Edits to an antibody Fv against Hyphomicrobiales MutT

The binder covered a patch of the mutator protein MutT made up of one side of a helix and a neighboring loop bearing a phenylalanine and an aspartate. All structures and binding outcomes here were computed, not measured.

Target sequence: MRPIVGAMAIVFRREEILMIRRAKDPEAGLWSLPAGKIELGETMQAAAVRELAEETAVVAVAQRVLAPVEAMERDEAGRIKYHIVITPVLCVWTSGEPFAGDDAAEARWVKLADVNQLNLVSSFNLARLIALAAAPEGGCANKPLPWG

Starting Fv: VH: DVQLQESGPSLVKPSQTLSLTCSVTGDGIPVFQASWIRKFPGNRLEYMGYVKSGGGAYYNPSLKSRISITRDTSKNQYYLDLNSVTTEDTATYYCANKHLQYWGQGTLVTVSA VL: DIVLTQSPATLSVTPGNSVSLSCRASQSISKRLHWYQQKSHESPRLLIKFASESVSGIPSRFSGSGSGTDFTLSINSVETEDFGMYFCQQSAEKPRTFGGGTKLEIK

Predicted structure:
């Protein structure tokens, strides 16, 4: 009935990004980032870190909230199949190796160069979000991401 | 890396409540989720349930009327209460994370008159 | 509940030889099957996750295969430290369940 509000964890390590393959609809079987619903009383940052741990066993610290995106899709009759407002959260990895949780079919580090070879979710432009979030951090530490 | 330590009584009388504590140290404490598992004599393992970092719990239906798993985030402790025990509840009790990657050393609890 | 049937119940092997342990699920669990080792007086130790994925710190002689209902843990060139109990565990449905175990012992 209403849009769902979610948080999504963006975790880089070296030249890799932590990704999950979705186990449940919508878009079961497609690759995305760890994400889930924001619970009542929970900040966007806390939700992203919690869902990251639940879905992948990876622990991270929230660094920055990025501009929201919408994951939305209609059926052939034009009816809304789902509508999720996603708040991406850039996180810094601290510990843990990927272990797919109940709601993920797979979880692993994916080389940034290989992301476009995966079957990504299509309800929003995930590849663009990843590219924007991955902006070089070397000599320009703390450089803000362009938008979400 | 996470370290887990079970504590509690080693002997409980029938009809009483078995109460155990899991103390957790190491990385990832704010998002830690605890599971309880027991191993019966004869090497049978039974998953008992878990509690999420936010306090939501899941219980194995075989135990649902008797089991409670709770947490105290200020102490980094997770609790198992099993009511109305019988000699069939004699087992080694383990705490672990929800994904069963890190396990405590286990504590043997004997239920005997 | 999903039943995991491990066979054989006991497996005797001379160190240096290779062995395979079987775990069969009562319904498809895709690849959500994990293998644990438990030695006397120790807690379970995760060896293989998701049927075939390696775990950090586990010797490479341990490997896993399978999908659906039939799963195998292989130990190439068994060492004396490998003797003990081996359990499979599924995470496809709640409650999570364990197999009955295979005891690996010296021949």

Numbering runs sequentially along each chain and follows no antibody scheme. In the starting model, heavy-chain Val31 lay against target Val49, Arg50 and Ala53 in the helix, and heavy-chain Gln33 against target Glu54. CDR-H3 and the light chain met the loop from target Pro98 to Ala104. Each mutant was compared with the reference, the best design up to that point, which was initially the starting Fv.

Mutant 1. The variant with heavy-chain Lys52His and light-chain Phe50Trp showed much poorer predicted binding. Lys52, in CDR-H2, had only grazed target Glu54, while Phe50, in CDR-L2, had rested against target Phe99 and Ala100. The mutant could not be placed reliably on the target. The larger indole may have crowded the loop, though the two edits could not be separated. Neither was kept.

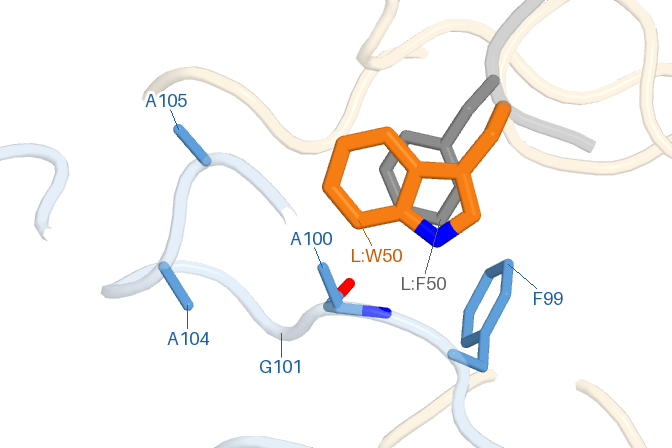
Light-chain Phe50Trp near target Phe99 and Ala100, with the old side chain gray, the new one orange and target residues blue. In every panel, a dashed line is a polar contact in that particular model; only those that persist from model to model count as bonds in the text.

Mutant 2. Light-chain Lys49Thr and Phe50Trp modified the binder, and its predicted affinity fell sharply. Lys49, a framework residue, had hydrogen-bonded to the backbone of target Pro98 and lain along target Phe99. No dependable pose emerged. Threonine was probably too short for that bond, and the tryptophan shared with mutant 1 was again a suspect. The reference stood.

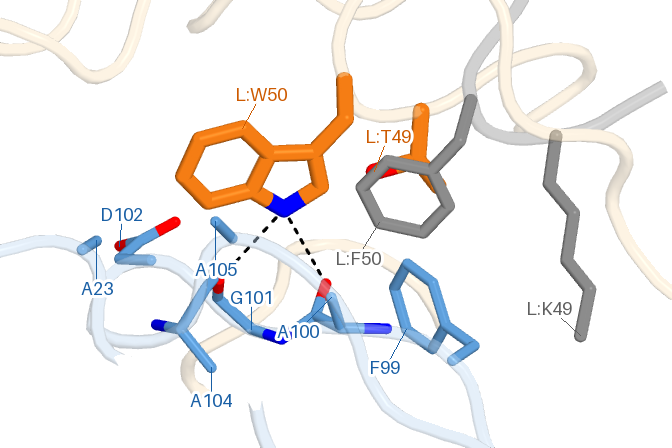
Light-chain Phe50Trp and Lys49Thr beside target Phe99, Ala100 and Gly101.

Mutant 3. Heavy-chain His99Phe with light-chain Lys94Leu was predicted to leave the binder about as able to bind as before. In CDR-H3, His99 had touched target Ala57 and Phe99, and the phenylalanine extended this to target Glu54 and Gly101. In CDR-L3, Lys94 had brushed target Asp102, whereas the leucine made no lasting contact. Better packing may have offset the loss of a charge near the aspartate, or both effects were small. The pair was not adopted.

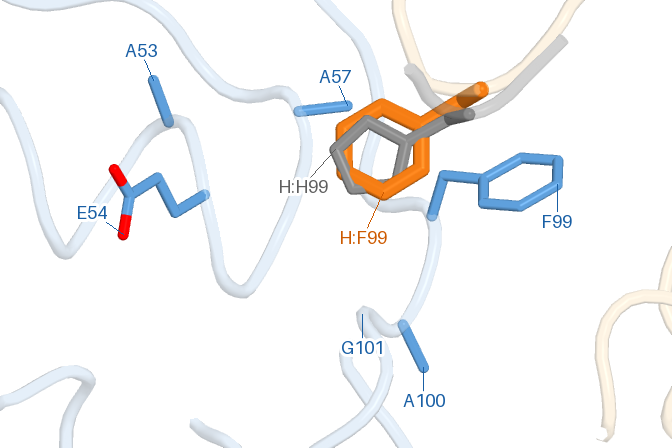
Heavy-chain His99Phe among target Glu54, Ala57, Phe99 and Gly101.

Mutant 4. Put simply, heavy-chain Gln101Ile and light-chain Lys49Val made the modelled binder stick far less tightly. Isoleucine in CDR-H3 still lay against target Phe99, as the glutamine had. Valine also kept its contact with that ring, but had no amine to bond to the backbone of target Pro98. The missing hydrogen bond was a plausible cause, although the isoleucine could have contributed. Both edits were dropped.

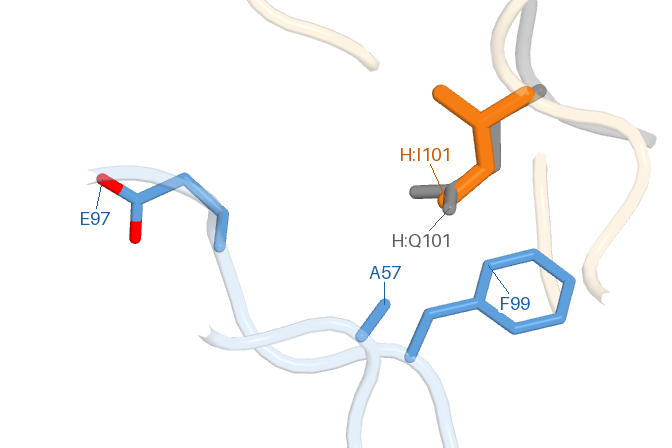
Heavy-chain Gln101Ile with target Ala57, Glu97 and Phe99.

Mutant 5. The heavy-chain Asp27Met, light-chain Arg32Leu variant showed far weaker computed binding. Asp27, in CDR-H1, had sat against target Ser95. Arg32, in CDR-L1, had hydrogen-bonded to the backbone of target Ala100, Gly101 and Ala104. The mutant's position on the target was uncertain. Exposed backbone carbonyls suit a hydrogen-bond donor, so the nonpolar leucine seemed the likelier liability. The reference was unchanged.

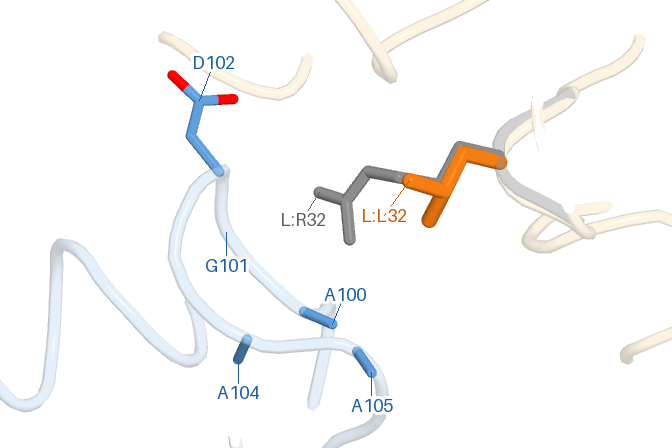
Light-chain Arg32Leu laid onto the reference pose, with target Ala100, Gly101 and Ala104.

Mutant 6. With heavy-chain His99Met and light-chain Arg32Tyr, predicted affinity dropped steeply. No trustworthy complex showed whether methionine could take over the histidine's contacts with target Ala57 and Phe99. Tyrosine can donate a hydrogen bond, but its hydroxyl on a rigid ring probably could not span the loop backbone as the arginine's guanidinium group had. Neither edit was carried forward.

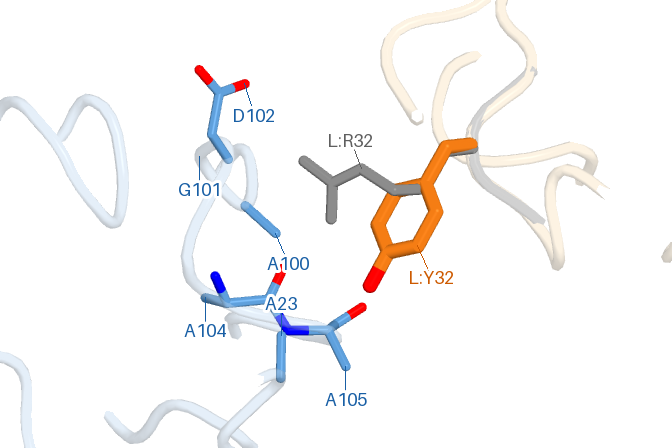
Light-chain Arg32Tyr superimposed on the reference pose, near target Ala100, Gly101, Asp102 and Ala104.

Mutant 7. Light-chain Phe50Trp and Arg96Lys were expected to leave the binder much less able to bind. Arg96, in CDR-L3, had formed a salt bridge with target Asp102. Lysine preserved the charge but not the flat, forked group that pairs well with a carboxylate. No reliable pose was found, as with the earlier Phe50Trp mutants, so the lysine's own cost stayed unknown. The pair was discarded.

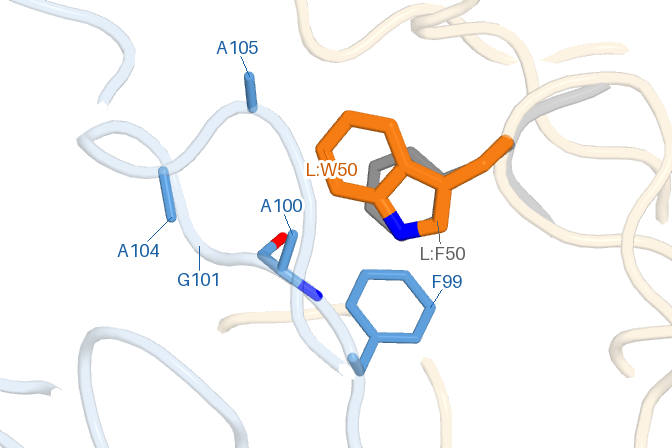
Light-chain Phe50Trp overlaid on the reference pose, beside target Phe99 and Ala100.

Mutant 8. Heavy-chain Lys52Tyr and light-chain Arg32Asn made the binder hold on far less tightly in the prediction. The edits replaced a marginal contact with target Glu54 and the arginine that bonded to the target loop, and the binding position became unclear. Asparagine is polar, but it is neutral and probably too short to reach the same backbone atoms. The reference stayed.

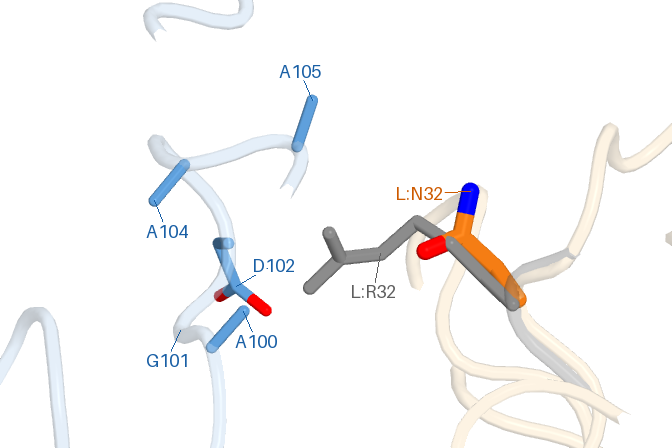
Light-chain Arg32Asn placed on the reference pose, with target Ala100, Gly101 and Ala104.

Mutant 9. The light-chain Arg32Thr, Ser91Thr variant showed greatly reduced predicted binding, and gave no credible pose. Ser91, in CDR-L3, had been just within reach of target Asp102, and threonine added only a methyl group there. At light-chain position 32, the same small residue gave up both length and charge, which seemed the more serious change. Neither was retained.

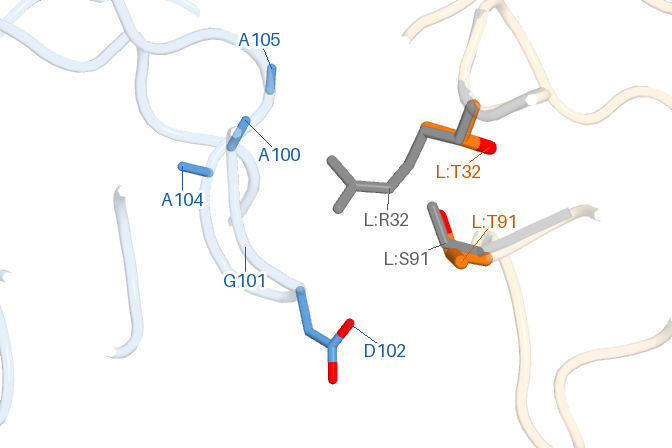
Light-chain Arg32Thr and Ser91Thr laid onto the reference pose, near target Gly101, Asp102 and Ala104.

Mutant 10. Light-chain Arg32Lys and Ser52Asp were introduced, and computed affinity fell a long way. Ser52, in CDR-L2, had made no consistent target contact. The complex could not be modelled with confidence even though lysine kept the positive charge, suggesting that the loop backbone needed arginine's broad spread of donors. The added aspartate may also have been unwelcome near an acidic surface. The reference held.

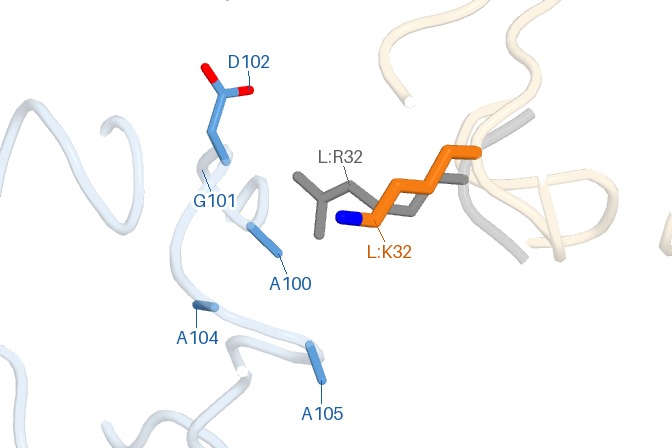
Light-chain Arg32Lys with target Ala100, Gly101 and Ala104.

Mutant 11. Heavy-chain Gln101Tyr and light-chain Lys49Phe were predicted to leave the binder far less able to bind. Both original residues had flanked target Phe99, and no convincing pose remained. Aromatic rings might have suited that neighbor, but phenylalanine could not hydrogen-bond to the backbone of target Pro98. That limitation was shared with the valine of mutant 4, though crowding was also possible. Both edits were set aside.

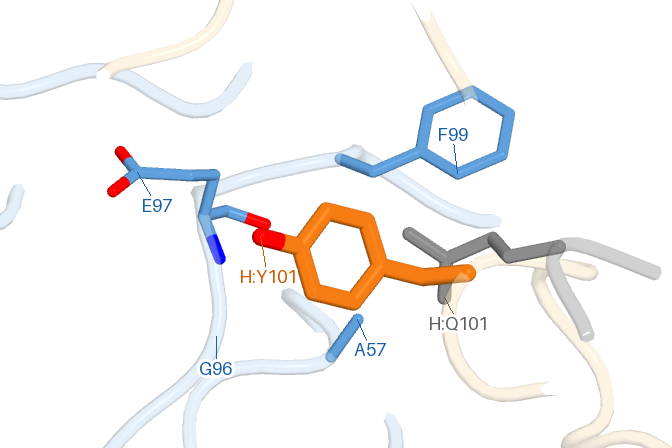
Heavy-chain Gln101Tyr near target Ala57, Glu97 and Phe99.

Mutant 12. In short, heavy-chain Asp27Gln and light-chain Phe50Leu made the modelled binder stick about as well as before. Glutamine lost the contact with target Ser95, and leucine kept target Phe99 but not Ala100. Elsewhere, heavy-chain His99 gained a hydrogen bond to the backbone of target Phe99, while heavy-chain Val31 left target Ala53. Light-chain position 50 thus appeared to accept a smaller hydrophobic residue more readily than a larger one. The reference was not replaced.

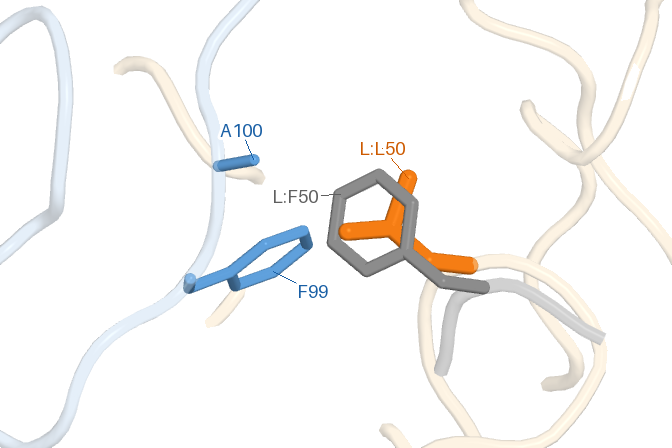
Light-chain Phe50Leu beside target Phe99 and Ala100.

Mutant 13. The heavy-chain Lys98Asn, His99Phe variant showed better predicted binding and became the reference. Lys98, in CDR-H3, had formed a salt bridge with target Asp102, whereas asparagine made no stable contact. Phenylalanine kept target Ala57 and Phe99 and added Gly101, plausibly suiting this largely nonpolar spot. Yet His99Phe had brought no net gain in mutant 3, so it could not take sole credit. The contacts did not explain why losing the salt bridge was tolerated, though light-chain Arg96 may have sufficed for the aspartate.

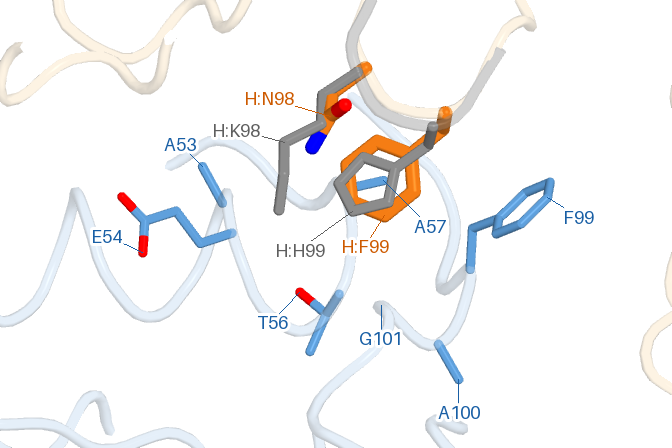
Heavy-chain His99Phe and Lys98Asn with target Ala57, Phe99 and Gly101.

Mutant 14. Heavy-chain Phe99Trp and light-chain Ser91Glu modified the new reference, and predicted affinity fell heavily. No reliable pose was obtained. Tryptophan may have been too big for the space the phenylalanine had occupied among target Ala57, Phe99 and Gly101. Glutamate also put a negative charge where serine had skimmed target Asp102, inviting repulsion. Either could have been responsible, and mutant 13 remained the reference.

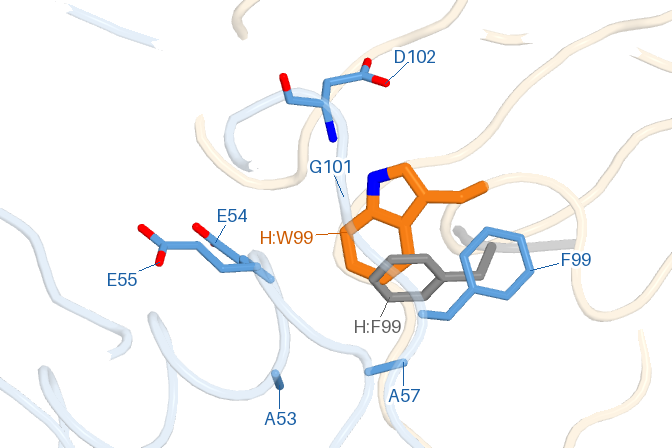
Heavy-chain Phe99Trp among target Glu54, Ala57, Phe99 and Gly101.

Mutant 15. Light-chain Ser91Ile and Arg96Tyr were expected to leave the binder much less able to bind, and its placement became uncertain. With heavy-chain Lys98 already gone, tyrosine removed the remaining salt bridge to target Asp102. Isoleucine replaced a nearby hydroxyl with nonpolar bulk. Together they probably left the carboxylate without a good partner. Neither edit was kept.

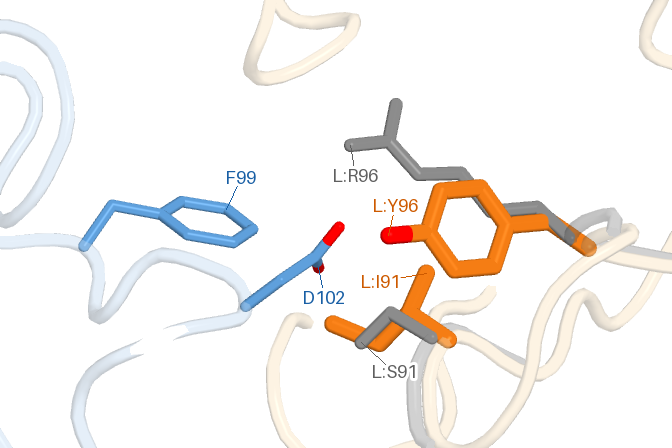
Light-chain Arg96Tyr and Ser91Ile overlaid on the reference pose, with target Phe99 and Asp102.

Mutant 16. Put simply, heavy-chain Gly54Leu and light-chain Lys94Leu made the binder stick more tightly in the prediction. Gly54, in CDR-H2, had scarcely reached target Arg50. Leucine there rested against target Glu39 and Arg50, whose side chains offer nonpolar stems, and heavy-chain Phe99 gained contact with target Glu54. Light-chain Leu94 only brushed target Asp102, like the lysine before it. The added CDR-H2 packing was the likelier source of the gain, though it was not tested alone. Both edits were kept.

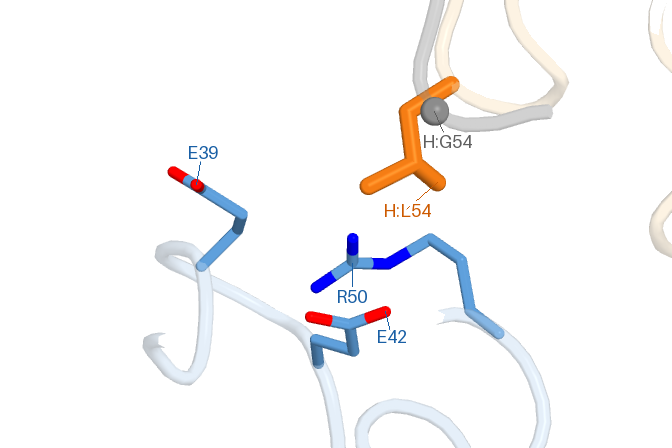
Heavy-chain Gly54Leu with target Glu39, Glu42 and Arg50.

Mutant 16 was the best design overall, carrying heavy-chain Gly54Leu, Lys98Asn and His99Phe with light-chain Lys94Leu. Its interface was modelled with confidence, and its predicted binding was far better than that of the starting Fv.

Final Fv: VH: DVQLQESGPSLVKPSQTLSLTCSVTGDGIPVFQASWIRKFPGNRLEYMGYVKSLGGAYYNPSLKSRISITRDTSKNQYYLDLNSVTTEDTATYYCANNFLQYWGQGTLVTVSA VL: DIVLTQSPATLSVTPGNSVSLSCRASQSISKRLHWYQQKSHESPRLLIKFASESVSGIPSRFSGSGSGTDFTLSINSVETEDFGMYFCQQSAELPRTFGGGTKLEIK

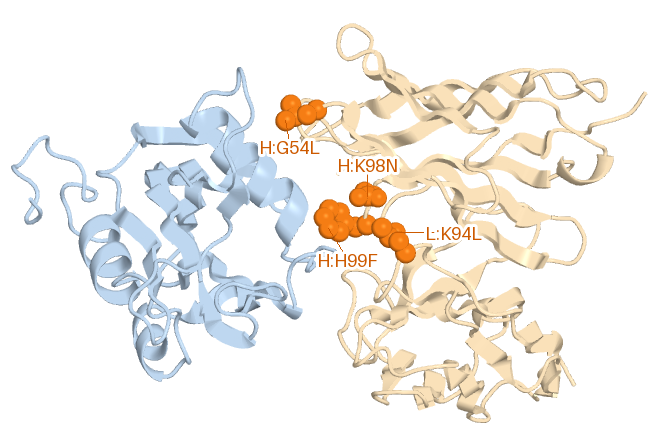
The final complex, with the target pale blue, the binder pale orange and side chains that differ from the start as orange spheres.

Although every edit was made in a pair, the predictions consistently favored long, positively charged donors facing the target loop. These were light-chain Arg32 for the backbone of target Ala100, Gly101 and Ala104, light-chain Lys49 for that of target Pro98, and light-chain Arg96 for target Asp102. Around target Phe99, they favored retaining light-chain His34 and heavy-chain Gln101, with phenylalanine at heavy-chain 99 and phenylalanine or leucine at light-chain 50. Along the helix, the preferred design kept heavy-chain Val31 and Gln33 and added leucine at heavy-chain 54, against target Glu39 and Arg50. The contact of heavy-chain Asp27 and the salt bridge of heavy-chain Lys98 appeared dispensable.

The predictions argued against replacing the light-chain donors, even swapping arginine for lysine. They also disfavored mutants with tryptophan at light-chain 50 or heavy-chain 99, and those with a bulkier or acidic residue at light-chain 91, beside target Asp102.